# Side-chain edits to a minibinder for FliN

The surface that the binder covers on FliN, a flagellar motor switch protein from the Cyanobacteriota/Melainabacteria group, centres on a long strand with an open backbone edge. Beyond that strand lie a short helix and a loop rich in leucine and isoleucine, and a separate stretch of strand offers more backbone and nonpolar surface. All structures and binding effects described here come from computation, not from experiments.

Target sequence: MDVKNVKLPEFEAAVKGEKVDQRMLGNIPVQATVELGQTELTLKEILELSEGSIIELNRLAGEPLDLKVGGQLIAQGEVVAVDDYYGLRITNVVIK

Starting binder, 67 residues: SDERFRITIRGTATLRLADGAALRSPGRVPPINAIDVVVESEDLSPEEIAALERKLERIVRRRLARQ

The two are predicted to dock like this:
Amino acid sequence: MDVKNVKLPEFEAAVKGEKVDQRMLGNIPVQATVELGQTELTLKEILELSEGSIIELNRLAGEPLDLKVGGQLIAQGEVVAVDDYYGLRITNVVIK
Amino acid sequence: SDERFRITIRGTATLRLADGAALRSPGRVPPINAIDVVVESEDLSPEEIAALERKLERIVRRRLARQ
């Protein structure tokens, strides 16, 4: 009966305001990826990396990070320290 | 001259729309629970790229897991 409700990204259905069983959406975990940063290194630099090396990423402090599901931008957020781990605080939802 | 490789560090978070809450839920901050490294190169074979990615992932994951 409700099989077709699991075929789409649950975020998109909920954001569009379509009538979907909220319990089904709330129970389905979605894996989202975030690009934490980028850098450019030569092969020599990569091979010289060792334990304790520092890799500087080319991102501004406080810059919003893009959150994607299946390659599609769905939200933006920021990395925050939460107790002993880093988390992603959502600051803006982009899905239409 | 030496080729510069673009290195991207990606994190993964698990999100739930529990109880129909929007992505912006007060009091919840999804943890970043996985780290991957992507190496882009025009000169290296896919096998060489994968080897570099594995090396970089080991270094990055070890550093971040010790926070």

The binder pairs its first strand with target residues Val30 to Leu41. Its long loop reaches target Tyr86 and Leu88, and its second helix lies against target Leu43, Ile46 and Leu49. Each round edits the incumbent, the best design so far, and is compared with it.

## The paired strands and their flanking loops

In round 1, Arg4Gly in the binder is expected to lower affinity for the target sharply. Arg4, in the loop before the strand, rests against target Glu40, forms a salt bridge with it and hydrogen-bonds to its backbone. Glycine keeps none of this and only grazes target Leu41. The lost charge pair and a more flexible backbone probably both contribute.

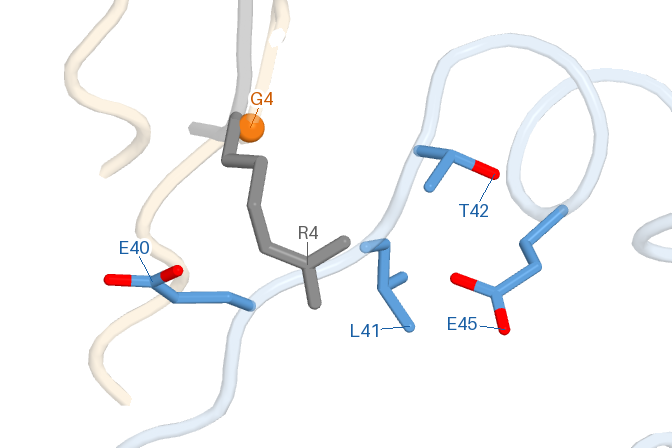
Arg4Gly beside target Glu40, Leu41 and Thr42, with the old side chain in gray, the new one in orange and target residues in blue. The close-ups each come from a single predicted structure, whose polar contacts are dashed; some don't hold up in repeat predictions, and the text doesn't count them.

Round 2 combines Ile7Phe, Leu23Pro and Arg24Asp, and predicted binding weakens relative to the incumbent. On the strand, Phe7 keeps the contacts of isoleucine with target Thr39 and Leu41. In the long loop, Pro23 gives up the contact of leucine with target Val93, while position 24 has no consistent partner before or after. The lost nonpolar contact may matter, but no single edit can be blamed.

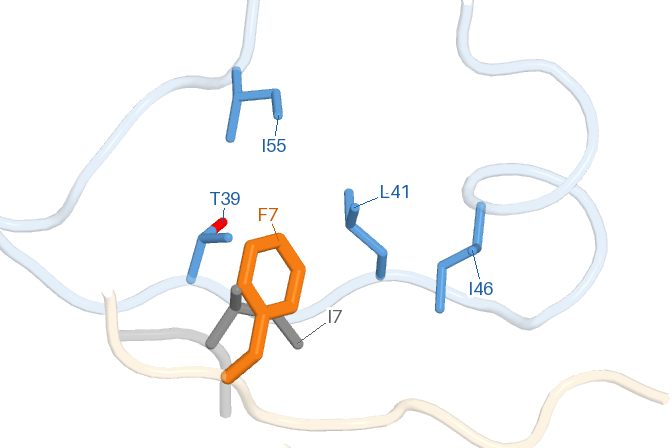
Ile7Phe with target Thr39, Leu41, Ile46 and Ile55.

Predicted affinity after Thr14Arg, in round 3, is greatly reduced. Binder Thr14 sits on the strand against target Pro29 and hydrogen-bonds to target Gln31. Arginine loses that bond and merely brushes target Pro29 and Val30, and new contacts from the binder's long loop do not compensate. A short hydroxyl side chain appears better placed to reach the neighbouring amide.

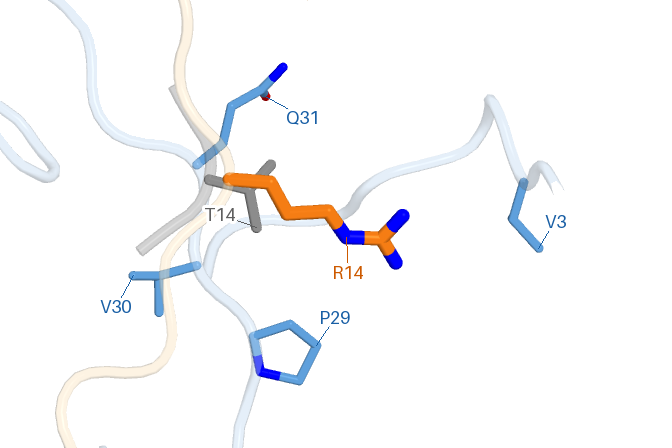
Thr14Arg with target Pro29, Val30 and Gln31.

The computed verdict on Thr8Ser, in round 4, is worse binding. Binder Thr8 lies against target Glu35 and Gln38 and hydrogen-bonds to the latter. Serine hydrogen-bonds to both but loses the packing. The methyl group of threonine, which also favors strand geometry, seems to be worth more than the added bond.

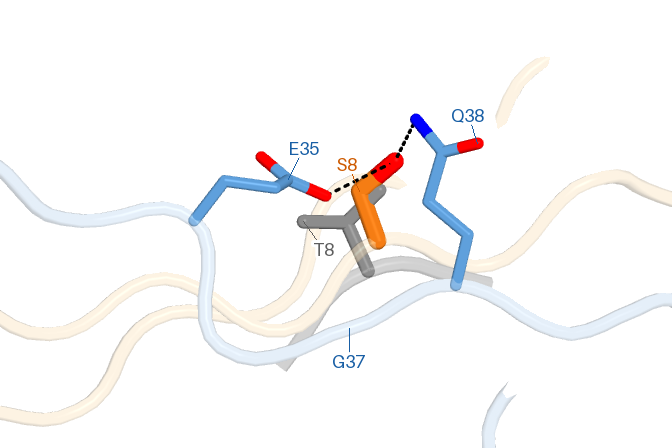
Thr8Ser with target Glu35, Gly37 and Gln38.

## The body of the strand and its neighbours

In round 5, Arg10Phe, Ala13Trp and Arg63Glu together amount to a large predicted loss for binding. In the incumbent, Arg10 skims target Val34 to Leu36, Ala13 pairs with the backbone of target Ala32, and Arg63 on the second helix bonds to the backbone of target Ser53. The variant has no reliable placement, so its contacts are unknown. Crowding by tryptophan where alanine sat is one possible cause.

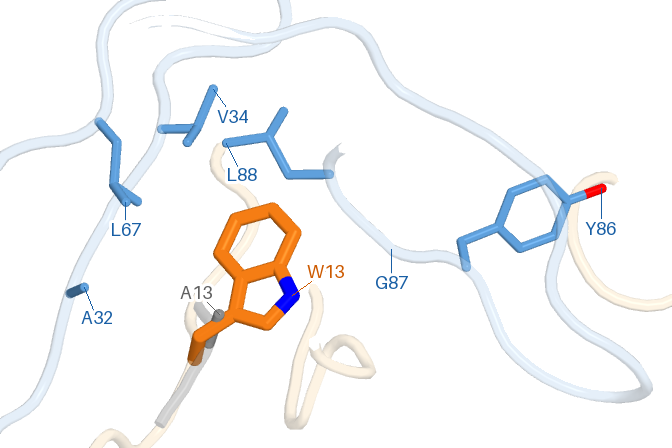
Ala13Trp with target Ala32, Val34, Tyr86 and Leu88.

Ile7Tyr alone, in round 6, is expected to lower affinity substantially. Isoleucine fits against target Thr39 and Leu41, whereas the tyrosine variant cannot be positioned with confidence. Since the design carrying Phe7 keeps these contacts, the hydroxyl may add more length or polarity than the site accepts.

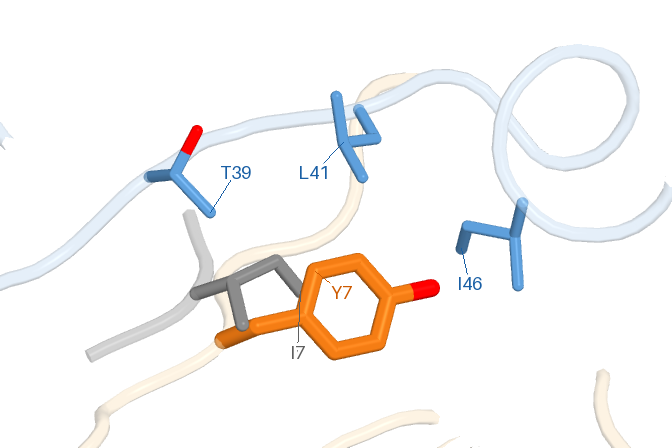
Ile7Tyr with target Thr39, Leu41 and Ile46.

Round 7 introduces Gly11Leu, and modelled binding is weaker than that of the incumbent. Binder position 11 keeps its backbone bond to target Val34, and leucine adds a contact with target Leu36. Other strand residues also gain contacts, so these changes do not explain the decline. A large side chain may strain the close approach that glycine allows.

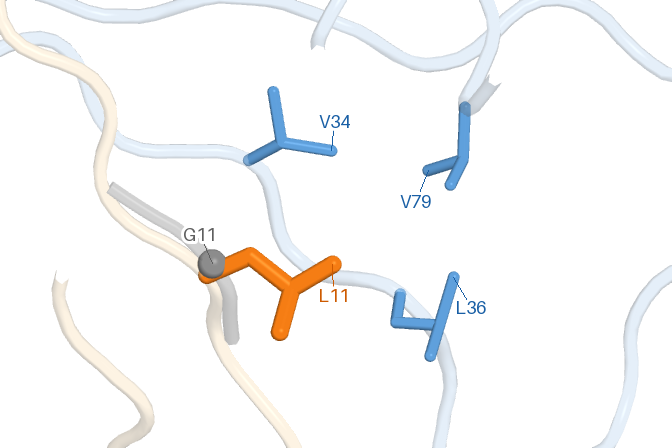
Gly11Leu with target Val34, Leu36 and Val79.

## The helices and the strand

After Leu56Met, in round 8, predicted affinity is essentially unchanged, and the incumbent stays. Leu56, on the second helix, contacts target Ile46, and methionine keeps that contact while also reaching target Leu49. This greasy patch apparently accepts either nonpolar side chain.

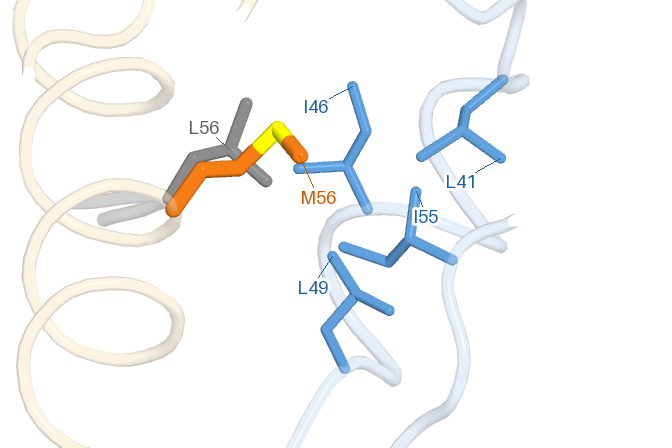
Leu56Met with target Leu41, Ile46 and Leu49.

The computed verdict on Arg10Glu, in round 9, is that binding holds about steady, and the edit is not kept. Both side chains make only glancing contact with target Val34, Glu35 and Leu36. Tolerance of a charge reversal suggests that this strand position depends little on charge, even near an acidic target residue.

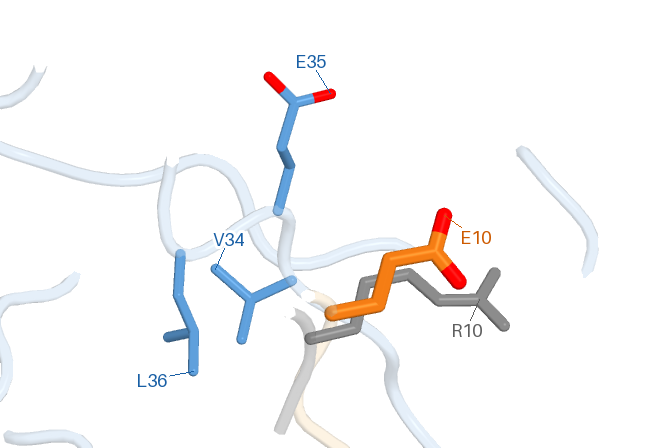
Arg10Glu with target Val34, Glu35 and Leu36.

In round 10, Thr14Tyr, Leu17Gly and Leu56Asp together are a heavy predicted loss, and the modelled complex is uncertain. Tyrosine replaces the threonine that bonds to target Gln31, and glycine replaces a first-helix leucine that lightly touches target Gly26. Aspartate puts a charge where leucine meets target Ile46. Each could be harmful, and their effects cannot be separated.

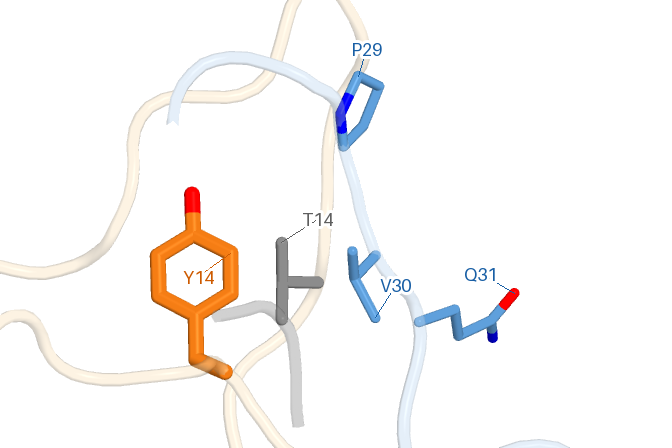
Thr14Tyr with target Pro29, Val30 and Gln31.

Ile7Thr, in round 11, is expected to lower affinity by a wide margin. Threonine keeps the backbone bond to target Thr39 but loses the side-chain contacts with target Thr39 and Leu41. The salt bridge from binder Arg4 to target Glu40 also disappears. Taken with the aromatic variants, this suggests that position 7 suits a medium-sized aliphatic side chain.

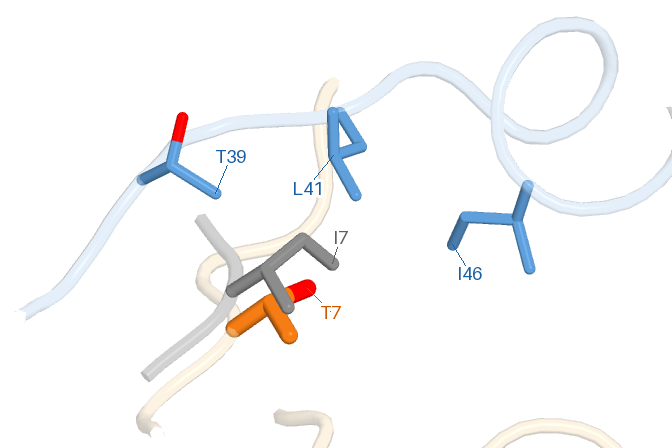
Ile7Thr with target Thr39, Leu41 and Ile46.

Round 12 combines Glu3Gln, Ala18Gln and Leu52Asp, and predicted binding falls far below that of the incumbent. Before editing, binder Glu3 only grazes target Leu41 to Leu43, Ala18 on the first helix sits against target Gly26, and Leu52 on the second covers target Leu43 and Ile46. No dependable bound arrangement emerges for the variant. Placing aspartate against two nonpolar residues is a plausible cost, though it is not tested alone.

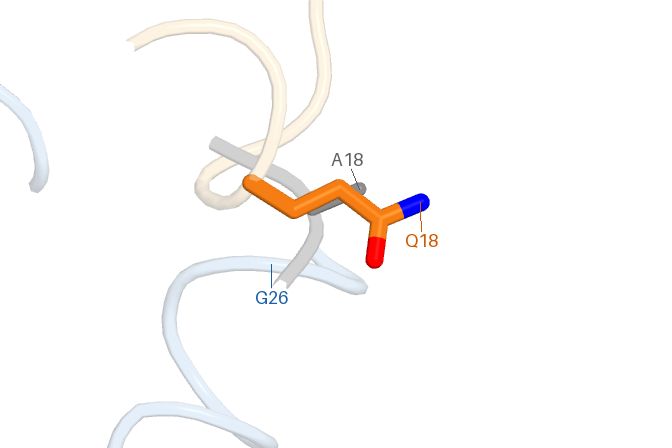
Ala18Gln near target Gly26, with the variant laid onto the earlier design's pose.

## The long loop and adjoining contacts

With Arg16Lys, Pro30Lys and Lys55Arg, in round 13, predicted affinity is about the same, and the incumbent is retained. Binder position 16, on the strand, shifts from target Pro29 to Asn27. In the loop, Lys30 keeps the backbone bond to target Leu88 and adds contact with target Ile90. On the second helix, Arg55 loses contact with target Ile46 but stays against Leu47 and bonds to its backbone. The edits may each be tolerated or may offset one another.

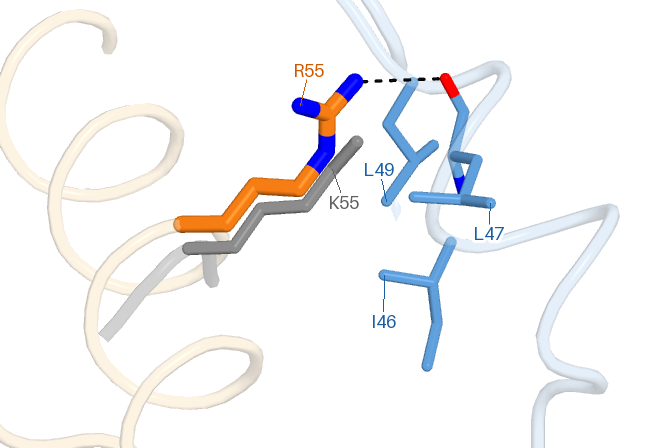
Lys55Arg with target Ile46, Leu47 and Leu49.

The computed verdict on Leu15Ile, Ile32Tyr and Lys55Pro, in round 14, is much worse binding, with no trustworthy placement. In the incumbent, Leu15 pairs with target Val30 and touches Ala32, loop residue Ile32 meets target Val79 and Gly87, and Lys55 lies on target Ile46 and Leu47. Proline could disrupt the helix and tyrosine could crowd the loop site, but neither effect is isolated.

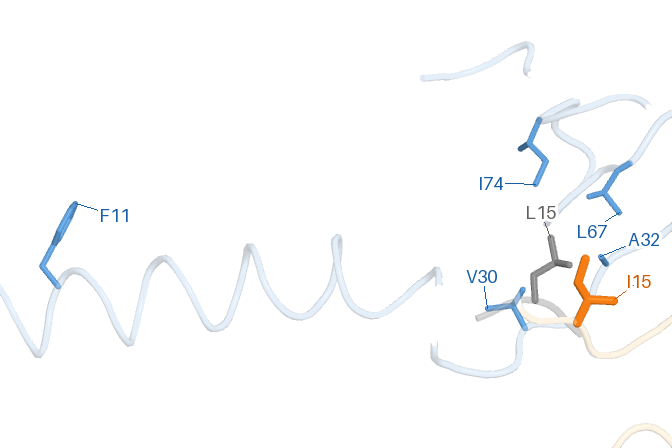
Leu15Ile with target Val30, Ala32, Leu67 and Ile74.

Ile32His alone, in round 15, is a large predicted loss for binding. Binder Ile32 combines its contacts at target Val79 and Gly87 with a backbone bond to target Tyr86. With histidine, the position of the binder becomes uncertain. A polar ring probably fits this nonpolar site poorly, which is also consistent with the tyrosine variant.

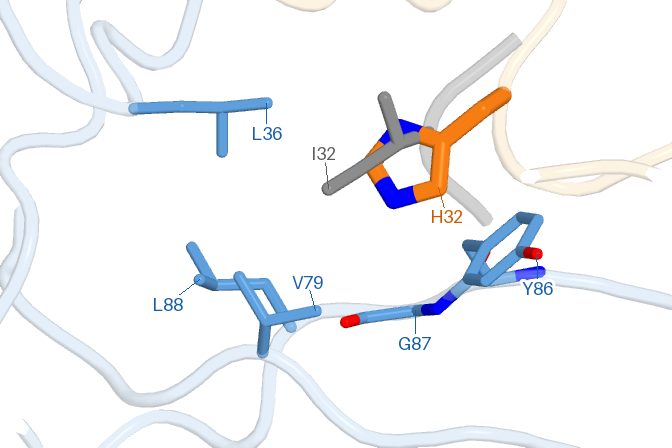
Ile32His with target Leu36, Val79, Tyr86, Gly87 and Leu88.

In round 16, Ile9Val, Ala13Asp and Ile59Arg together are expected to lower affinity severely, and they yield no convincing complex. Binder Ile9 contacts target Leu36 and Leu57, Ala13 pairs with target Ala32, and Ile59 on the second helix meets target Leu49. The edits shorten one nonpolar side chain and put charges in place of two others, and any of them could contribute.

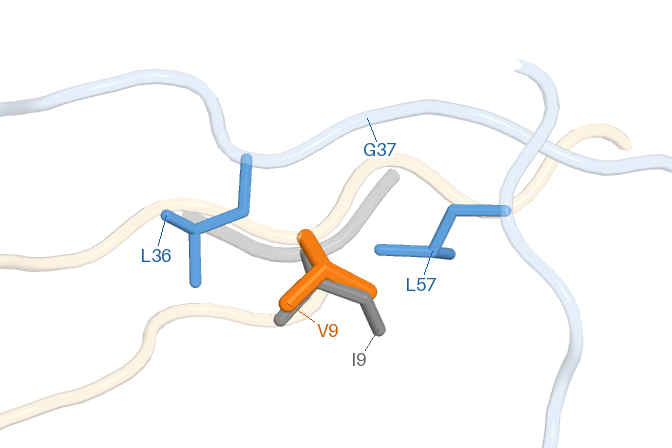
Ile9Val with target Leu36, Gly37 and Leu57.

## The margins of the interface

Round 17 introduces Arg63Gln, and predicted binding improves, making this variant the incumbent. Near the end of the second helix, arginine bonds to the backbone of target Ser53. Glutamine instead lies against target Ile54 and bonds to the backbone of target Ile55. Its shorter, neutral amide can both donate and accept hydrogen bonds, which may suit this exposed backbone. Binder Ala13, Val29 and Ile32 also gain contacts with target Leu88, Val80 and Tyr86, respectively.

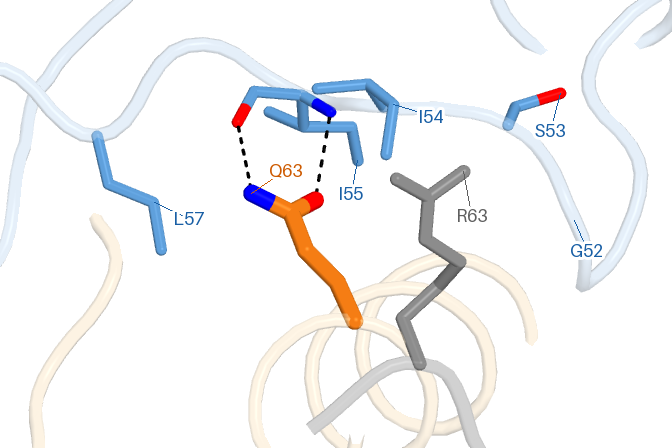
Arg63Gln with target Ser53, Ile54 and Ile55.

In round 18, predicted affinity after Phe5Glu, Gly20Val and Pro31Ile is improved over the Gln63 incumbent, and all three edits are kept. On the strand, Glu5 preserves the backbone bond to target Leu41, while the side-chain contact moves from target Leu43 to Ile46. On the first helix, Val20 meets target Val30, where glycine only skimmed target Val93. In the loop, Ile31 keeps the contact of proline with target Tyr85 and adds target Val82. The extra nonpolar contact is a plausible source of the gain, but no edit can be credited individually.

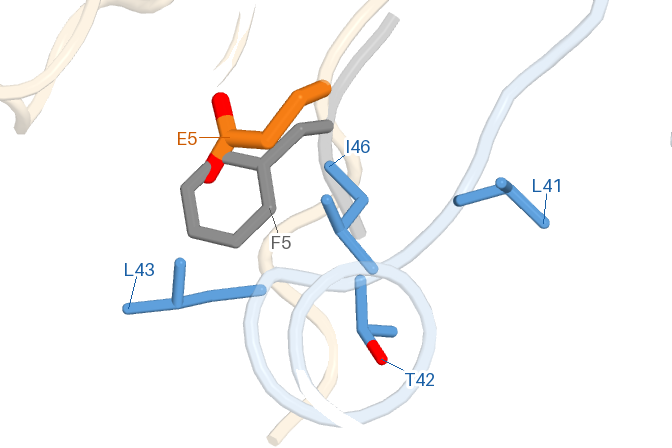
Phe5Glu with target Leu41, Thr42, Leu43 and Ile46.

## What the target asks of a binder

The best design carries Phe5Glu, Gly20Val, Pro31Ile and Arg63Gln. It is predicted to bind far better than the starting design, and its interface is modelled with confidence.

Best binder sequence: SDERERITIRGTATLRLADVAALRSPGRVPIINAIDVVVESEDLSPEEIAALERKLERIVRRQLARQ

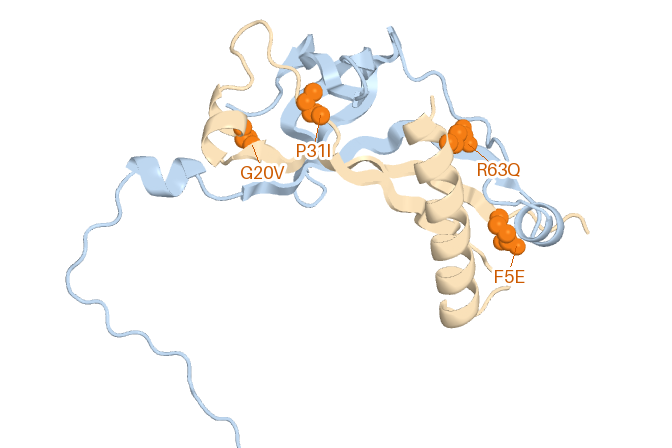
The whole final complex, with the target in pale blue, the binder in pale orange and the side chains that differ from the start as orange spheres.

The predictions favor a binder strand paired along target Val30 to Leu41, with closely fitted side chains. These include isoleucine at binder position 7 against target Thr39 and Leu41, threonine at 8 and 14 beside target Gln38 and Gln31, and glycine rather than leucine at 11. Arginine at binder position 4 is favored opposite target Glu40, while position 10 tolerates either charge.

Away from the strand, they favor isoleucine at binder position 32 near target Tyr86, leucine or methionine at 56 against target Ile46, and glutamine at 63 beside target Ile54 and Ile55. Binder Glu5, Val20 and Ile31 are supported only as a set.

The edits to avoid on these predictions are removal of the Arg4 side chain, long or bulky replacements at 11 and 14, loss of the methyl group at 8, and polar or aromatic residues at 7 and 32. Charges at the nonpolar binder positions 13, 52, 56 and 59 also look unfavorable, although that evidence comes only from combined edits.